Researcher: An arginine in a loop, between a proline and a phenylalanine, marks this site on PhnG, a protein of the phosphonate C-P lyase system in Pseudomonadota. The binder is an antibody Fv, with each chain numbered sequentially.

The target: MSERLLQVESSVEVNMKKTTSRNAWMAVLAHSPVSELEQQWASMPKPRFQWIRRPEHGAVMLRGCVGRTGMIFNLGEASVTRCTLQIETGEIGIAYVLGRGKRHAALAAVFDGLMQHEQRNGGDVFSSLIDRLQRRLDEQTRETTTQTFMSKVDFFMVGQGGGSK

The starting design: VH: QVQLQESGPGLVKPSETLSLTCSVSGASVKEYYWIWIRQPAGKGLEWIGRFLSPWLTSYNPSLRSRVTMSVDTSKNQFSLKLTSVTAADTAVYYCAREDFDLDTGDTRTYWGQGTLVTVSS VL: DIQMTQSPATLSASVGDRVSITCRASQSINDRLAWYQQKPGKAPKLLIYKASSLESGVPSRFSGSGSGSEFTLTISSLQPDDFAIYYCQQHYLNLWTFGQGTKVEIK

Backbone model:
Amino acid sequence: MSERLLQVESSVEVNMKKTTSRNAWMAVLAHSPVSELEQQWASMPKPRFQWIRRPEHGAVMLRGCVGRTGMIFNLGEASVTRCTLQIETGEIGIAYVLGRGKRHAALAAVFDGLMQHEQRNGGDVFSSLIDRLQRRLDEQTRETTTQTFMSKVDFFMVGQGGGSK
Amino acid sequence: QVQLQESGPGLVKPSETLSLTCSVSGASVKEYYWIWIRQPAGKGLEWIGRFLSPWLTSYNPSLRSRVTMSVDTSKNQFSLKLTSVTAADTAVYYCAREDFDLDTGDTRTYWGQGTLVTVSS
Amino acid sequence: DIQMTQSPATLSASVGDRVSITCRASQSINDRLAWYQQKPGKAPKLLIYKASSLESGVPSRFSGSGSGSEFTLTISSLQPDDFAIYYCQQHYLNLWTFGQGTKVEIK
């Protein structure tokens, strides 16, 4: 039983470690500033695509976790933008982006398709983009955590909405 | 205005490599998809391939093993190489530019004038 | 691989006739179809893009219709300049496919 569970977990981990997992790069694309995606897009030839589902707005339930137990509870609803497209090489790109940014969703979906193509055919252009964006997100998370920790008293007293510059 | 001009040998011997160049003016070769098409005399149009970048290139499966396309950004040129040619490769060869509008999804193609390549001993 | 079947192969008609050329795809290609006209010794000229949109400078007697897997090019009243070979071309995915062509000849 435990040996079979370890093999299943190892198999899943090996697959995710062997390549950047699709869930991982989709999250990176969705959470990165659209300006980063626009910068990459501006510097590259533009692949063709077909809409399967044009960008549309919806709502999702935001959920939080309590401590290390992983207990999940609902925080509220948020606007999302989703789309689905097929890039010209056949891969289907999907994006869900918080907010109402249709362009962000479109670019994220295109890069999702291009990452899939790159994983199948070799190359490192888009995996390098994902790695770079991930590092930037990790830096922003550490900065936010450090700033929150260092300014816990100030933040609490000021009541900053949005919490940033 | 973007202009395309094919150039290369008019005659190639069997088993050799056919090399063609498309010179581009009015736009950068980095901005568009570049396409080669050919037409044997009295026959229909045959797509050879589309080149966007080394990581995003598509070839006609029947020609895939013999075809290489490349871009020279310093000369603003797009090139085709077809290896191990035979008489069946005699055709008019066209280069083309594909323009895709992200917002409308429209695709338009602008063709060069074509150049005849004859494969003969 | 998406195959394009074009019919008829040859069409004999007189000036003033209404003619139609059909093109069938082996699978749905949505509206990713173009029609070209080619005259001897010339490169193909785009007539219709997006299945039904008329290219700038093309006479209004040309029209395209259809979507999915069946498409039609119609010339409402043939003119002497319209005797040529017509090709359909799909570009749904990364591979292009041309129809075999339809030669429109003077009867």

How do they meet?

Modeller: Every structure and outcome here is computed, so the binding described is predicted rather than measured. That arginine, target Arg48, forms a salt bridge with VH Glu98, while target Glu88 pairs with VH Arg50. CDR-H2 and CDR-H3 supply hydrophobic contacts, and CDR-L3 adds backbone hydrogen bonds. Residues I label VH or VL are the binder's, and the others are the target's.

Researcher: What about VH Leu56 to Gly with VH Glu98 to Pro?

Modeller: The mutant ranks worse than the starting design, our incumbent, and has no reliable docked position. VH Leu56 lay against Pro47 and Thr89, and VH Glu98 countered the charge of Arg48. Glycine has no side chain and proline no charge, so either loss could matter.

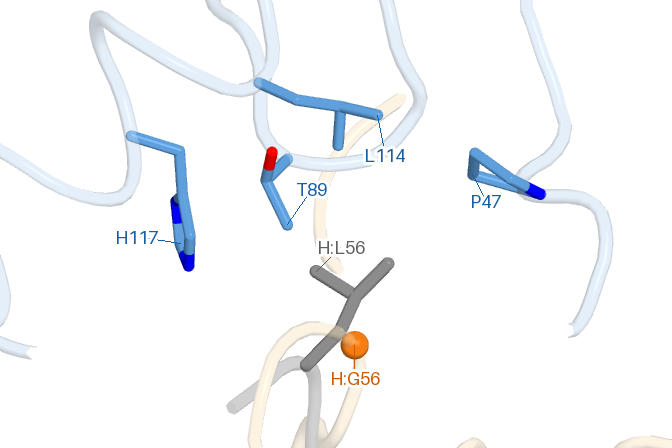
VH Leu56 to Gly is overlaid on the earlier pose near target Pro47 and Thr89, with the old side chain gray, the new residue orange and the target blue. In every panel, a dashed line is a polar contact in that particular model; the text goes by what most predictions agree on, which may be fewer bonds.

Researcher: And VH Arg50 to Tyr with VH Leu52 to Tyr, both in CDR-H2?

Modeller: This pair ranks worse, and its placement is uncertain. Tyrosine cannot replace the salt bridge from VH Arg50 to Glu88, and a ring may crowd Pro45 and Pro47, where VH Leu52 rested. The two effects can't be separated.

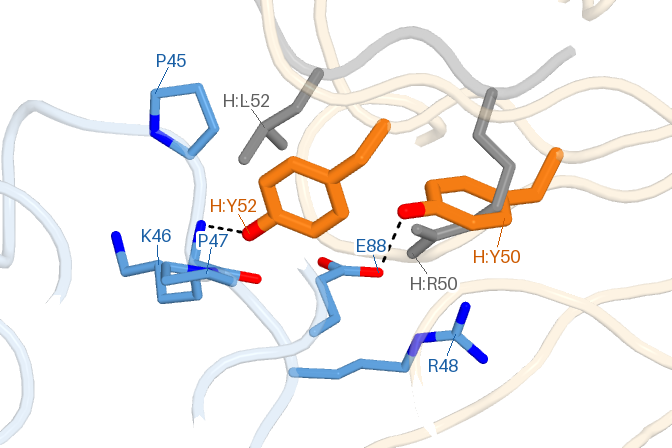
VH Arg50 to Tyr and VH Leu52 to Tyr are shown with target Pro45, Pro47, Arg48 and Glu88.

Researcher: How does VH Phe100 to Leu fare with VL Tyr92 to Gln?

Modeller: It ranks worse, with no trustworthy pose. VH Phe100 lay against Arg48 and Phe49, while VL Tyr92 met Gln50 through close contact and a backbone hydrogen bond. Both flat rings go, which may cost packing.

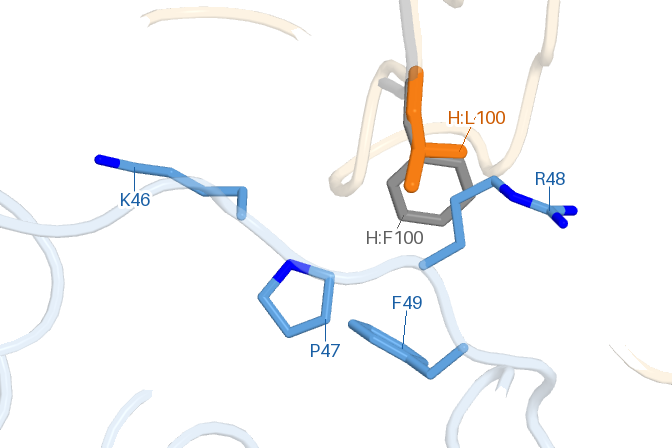
VH Phe100 to Leu is overlaid on the earlier pose beside target Arg48 and Phe49.

Researcher: What happens with VH Lys30 to Ser and VH Leu52 to Gly?

Modeller: That mutant ranks far better and becomes the incumbent. VH Lys30 only grazed Pro45, and serine likewise brushes Ser43 through Pro45. VH Gly52 gives up leucine's packing against Pro45 and Pro47. Around them, VH Glu31 gains contact with Ser43 and a backbone hydrogen bond to Lys46, and VH Tyr33 leaves Glu88 and meets Pro45. VL Tyr92 loses its backbone bond to Gln50. Smaller residues may let the target loop settle closer, though neither mutation can take the credit alone.

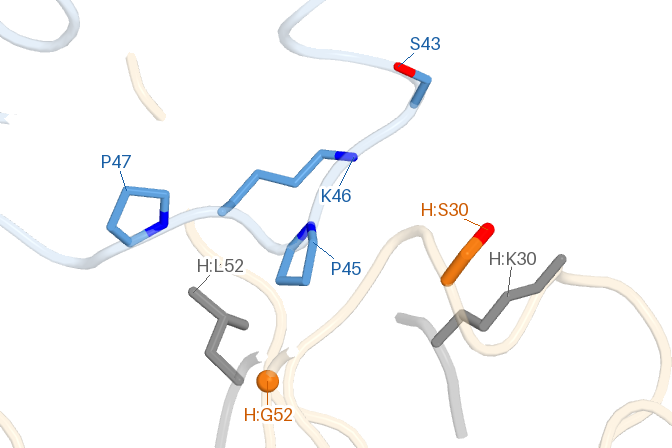
VH Lys30 to Ser and VH Leu52 to Gly appear with target Ser43, Pro45, Lys46 and Pro47.

Researcher: And VH Leu102 to Asn, in CDR-H3?

Modeller: It is predicted to destabilize the complex. The leucine nestles among Trp41, Phe49, Arg103, Ala106 and Leu107. Asparagine stays by Phe49 but turns toward Arg48 and hydrogen bonds to the backbone of Pro47 and Phe49, while VH Glu31 loses its contacts. The new polar bonds apparently don't repay leaving a largely hydrophobic pocket.

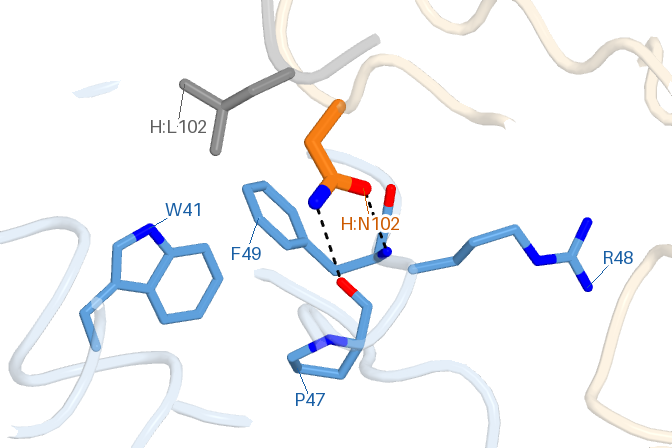
VH Leu102 to Asn is shown by target Trp41, Pro47, Arg48 and Phe49, with the old binder overlaid on the new pose.

Researcher: What of VH Gly52 to Pro with VL Tyr92 to Asp?

Modeller: The ranking is about the same, so the incumbent stays. Proline sits against Pro45, which glycine only skimmed. Aspartate keeps little of tyrosine's contact with Gln50, and VL Leu93 and VL Asn94 ease off Glu88. A gain and a loss may cancel, or both may be minor.

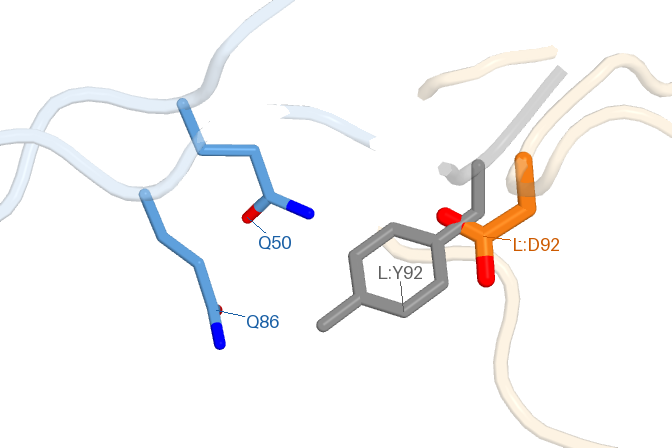
VL Tyr92 to Asp is drawn with target Gln50 and Gln86.

Researcher: And VL Tyr92 to Pro alone?

Modeller: It leaves the ranking essentially unchanged and isn't kept. Proline loses the packing against Gln50 and just brushes Arg48, and the hydrogen bond from VL Asn30 to Gln50 goes too. The ring seems dispensable in this design.

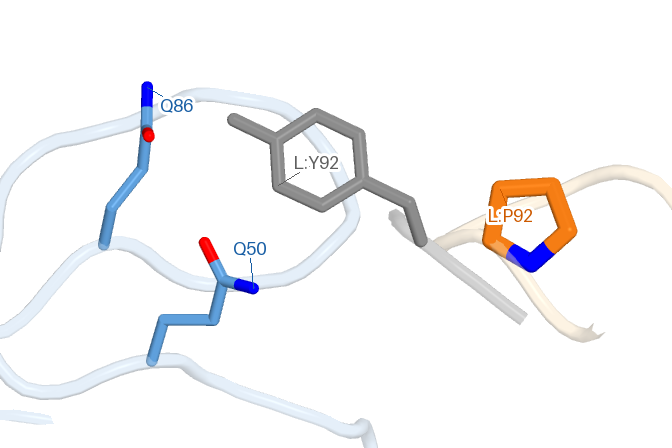
VL Tyr92 to Pro is drawn with target Gln50 and Gln86.

Researcher: How about VH Tyr33 to Ser with VL Leu95 to Lys?

Modeller: This mutant ranks about level with the incumbent, which remains. Tyrosine covered Pro45, Lys46 and Pro47, whereas serine hardly reaches that loop. VH Leu56 picks up Pro45, perhaps compensating. VL residue 95 only skims Arg48 either way.

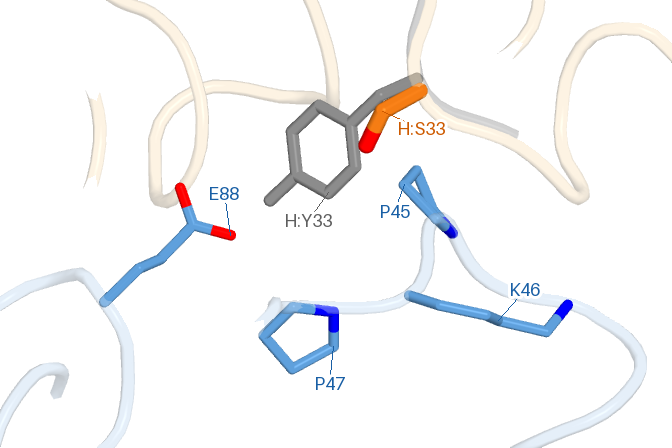
VH Tyr33 to Ser appears beside target Pro45, Lys46, Pro47 and Glu88.

Researcher: What do VH Thr104 to Ser and VL Asn94 to Gly do?

Modeller: Together they are predicted to destabilize the complex. VH Thr104 had no lasting contact, and serine grazes Phe49 and Trp51. Glycine trades asparagine's packing against Glu88 for backbone hydrogen bonds to Arg48 and Glu88. The contacts don't readily explain the decline, though glycine might loosen CDR-L3.

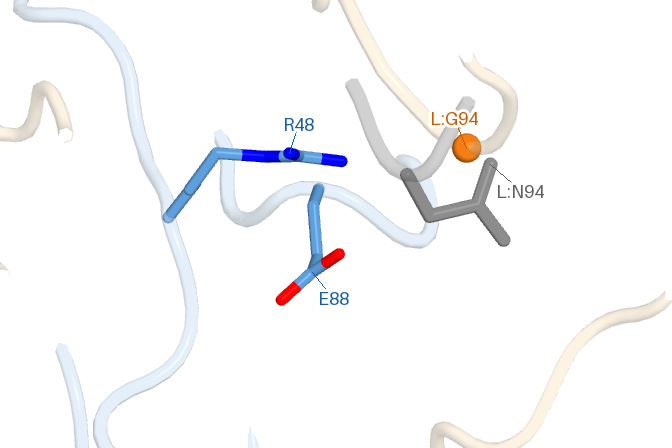
VL Asn94 to Gly is shown with target Arg48 and Glu88.

Researcher: And VH Glu31 to His with VH Leu102 to Ile?

Modeller: The ranking hardly moves, and neither is adopted. Histidine preserves the Ser43 contact and the backbone bond to Lys46, adding a hydrogen bond to the backbone of Ala42. Isoleucine loses Arg103 but still meets Trp41, Phe49, Ala106 and Leu107, as suits a similarly sized hydrophobic side chain.

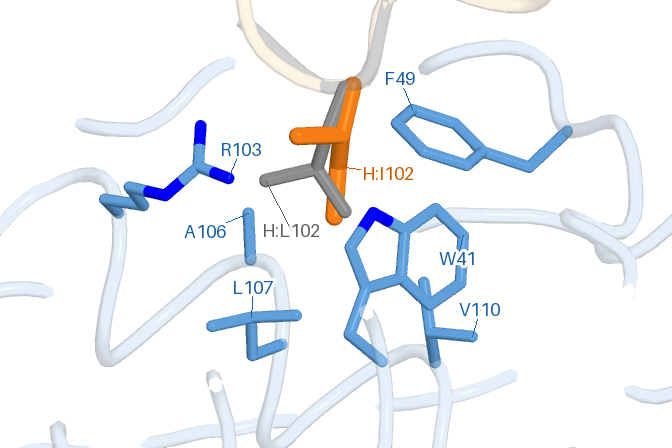
VH Leu102 to Ile is shown among target Trp41, Phe49, Arg103, Ala106 and Leu107.

Researcher: What about VL Trp96 to Asn, in CDR-L3?

Modeller: It is predicted to stabilize the complex and joins VH Ser30 and VH Gly52 in the incumbent. Tryptophan made only glancing contact with Arg48, whereas asparagine hydrogen bonds to it. VH Arg50 now lies against Arg48, and VH Glu98 packs less closely there while keeping its salt bridge. A small amide probably suits the guanidinium group better than a bulky ring does.

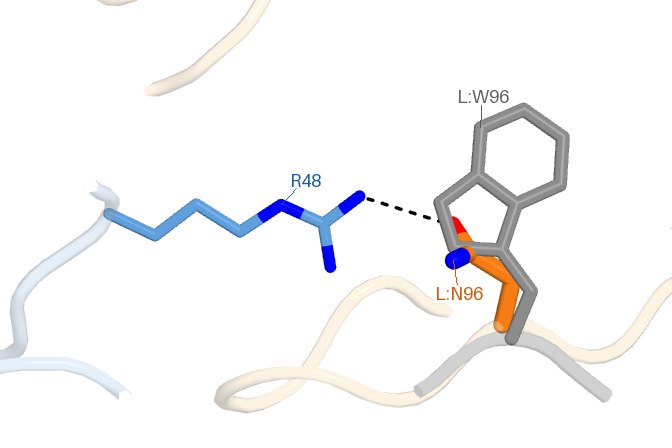
VL Trp96 to Asn is drawn next to target Arg48.

Researcher: How do VL His91 to Asn and VL Asn94 to Gly compare?

Modeller: The pair ranks worse. VL residue 91 keeps its backbone bond to Arg48, but glycine loses asparagine's packing against Glu88 and only brushes that residue and Arg48. Both mutants carrying this glycine fall behind, which casts suspicion on it, although each has another mutation.

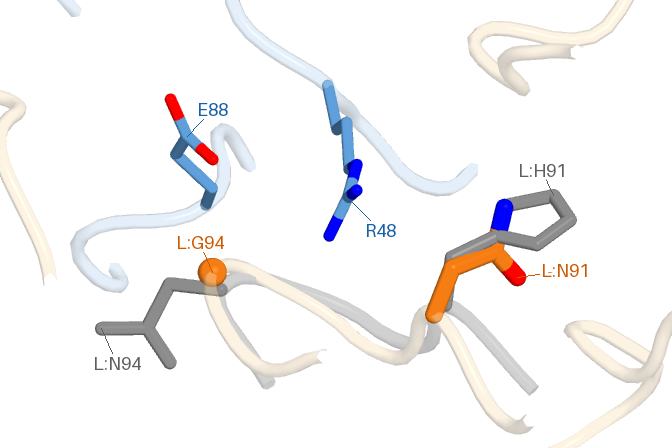
VL His91 to Asn and VL Asn94 to Gly appear with target Arg48 and Glu88.

Researcher: And VH Glu98 to Arg with VL Leu93 to Gln?

Modeller: This one ranks far worse, and no dependable pose emerges. VL Leu93 touched Glu88 and bonded to Arg48 through its backbone, which glutamine could in principle still do. The charge reversal is the likelier cause, since it replaces the salt-bridge partner of Arg48 with another positive group, but it isn't isolated here.

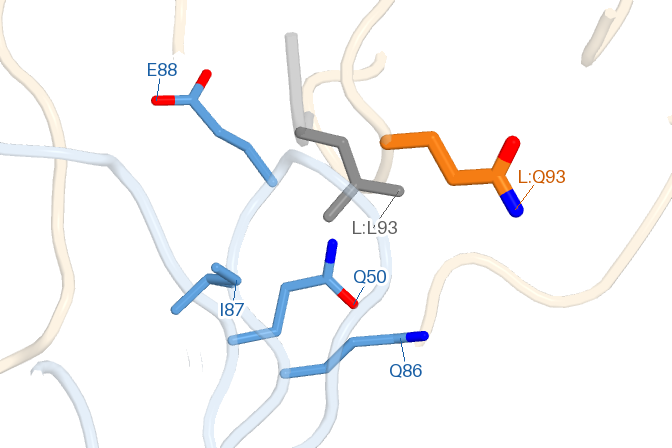
VL Leu93 to Gln is shown near target Gln50, Gln86 and Glu88.

Researcher: What follows from VH Tyr33 to Asp and VH Phe100 to Tyr?

Modeller: They are predicted to destabilize the complex greatly. Aspartate leaves Pro45 and Lys46 for a salt bridge with Arg48. VH residue 100 exchanges Trp41, Lys46 and Phe49 for Arg48. The whole pose shifts, VH Leu102 loses Phe49 and Arg103, and VH Glu31 loses its bond to Lys46. Since serine was tolerated at VH 33, the new charge or the added hydroxyl at VH 100 seems more suspect than the missing ring.

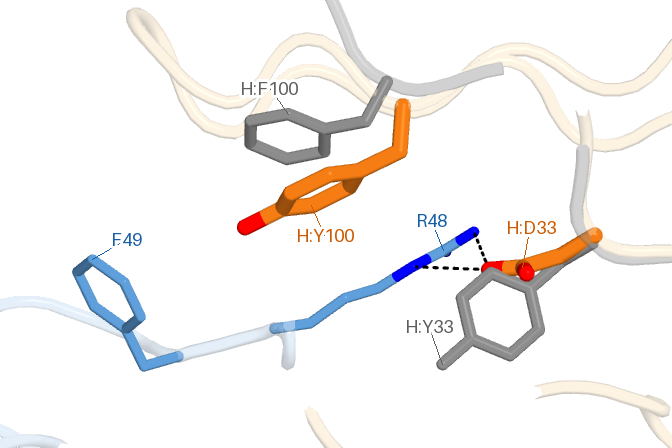
VH Tyr33 to Asp and VH Phe100 to Tyr are shown by target Arg48 and Phe49, with the old binder overlaid on the new pose.

Researcher: And VH Arg50 to Trp alone?

Modeller: It ranks far worse and can't be placed with confidence. The arginine lay against Arg48, despite their like charges, and formed a salt bridge with Glu88. Tryptophan, like tyrosine earlier, is bulky and uncharged, so lost pairing or crowding could be responsible.

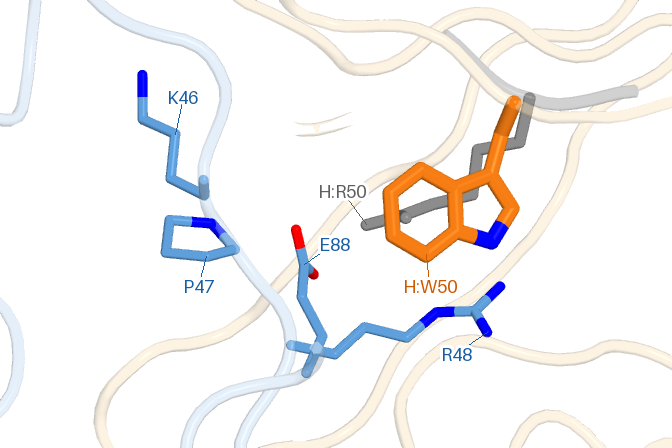
VH Arg50 to Trp is drawn with target Lys46, Pro47, Arg48 and Glu88.

Researcher: What about VH Leu102 to Pro?

Modeller: The mutant ranks worse. Proline touches Trp41, Phe49 and Arg103 but misses Ala106 and Leu107. Asparagine also lost those helix residues while isoleucine kept them, so reaching them with a hydrophobic side chain appears to matter.

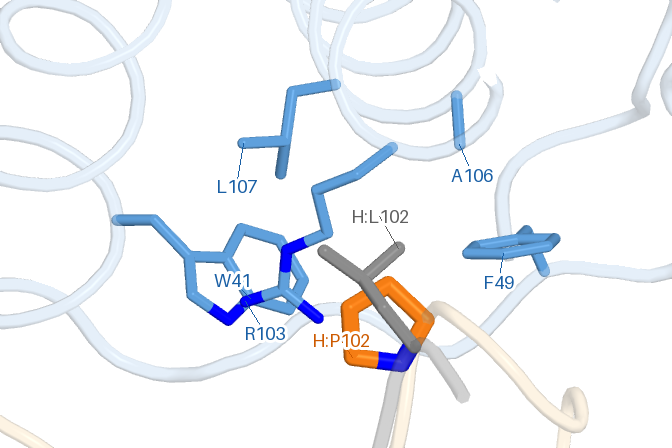
VH Leu102 to Pro is shown among target Trp41, Phe49, Arg103, Ala106 and Leu107.

Researcher: And VH Trp55 to Leu with VH Gly105 to Gln?

Modeller: The pair is predicted to stabilize the complex and is kept. Tryptophan lay against Met44, Pro45, Val125 and Phe126, whereas leucine meets Glu118 and Asn121 and makes a backbone hydrogen bond to His117. Glycine had no lasting contact, but glutamine reaches Phe49 and Trp51, hydrogen bonding to the latter. VH Tyr33 regains Glu88 and VH Leu56 moves to Leu114, while VH Phe100 loses Trp41 and Lys46. Either mutation could supply the gain.

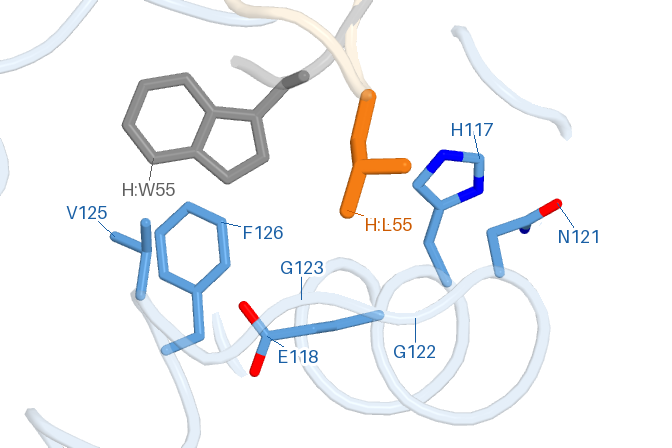
VH Trp55 to Leu appears with target His117, Glu118, Asn121, Val125 and Phe126.

Researcher: Which design is best overall?

Modeller: That last mutant, which ranks far better than the start and has a confidently predicted interface. It carries VH Lys30 to Ser, VH Leu52 to Gly, VH Trp55 to Leu, VH Gly105 to Gln and VL Trp96 to Asn.

Its sequence: VH: QVQLQESGPGLVKPSETLSLTCSVSGASVSEYYWIWIRQPAGKGLEWIGRFGSPLLTSYNPSLRSRVTMSVDTSKNQFSLKLTSVTAADTAVYYCAREDFDLDTQDTRTYWGQGTLVTVSS VL: DIQMTQSPATLSASVGDRVSITCRASQSINDRLAWYQQKPGKAPKLLIYKASSLESGVPSRFSGSGSGSEFTLTISSLQPDDFAIYYCQQHYLNLNTFGQGTKVEIK

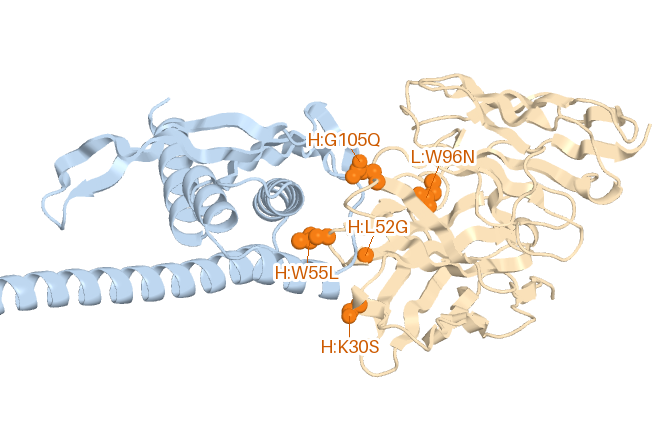
The final complex shows the target in pale blue, the binder in pale orange and the side chains that differ from the start as orange spheres.

Researcher: So what does this target want from a binder?

Modeller: The predictions favor satisfying both its charges: Arg48 with an acid at VH 98 and a small amide at VL 96, and Glu88 with arginine at VH 50. They favor leucine or isoleucine at VH 102 for the pocket by Phe49, Ala106 and Leu107. Evidence from paired mutations also supports phenylalanine at VH 100, asparagine at VL 94, small residues at VH 30 and 52, and leucine at VH 55 with glutamine at VH 105. VL 92 looks tolerant, as do VH 31 and 33 for histidine and serine respectively. The predictions argue against aromatic rings at VH 50, asparagine or proline at VH 102 and, less directly, removing the negative charge that faces Arg48.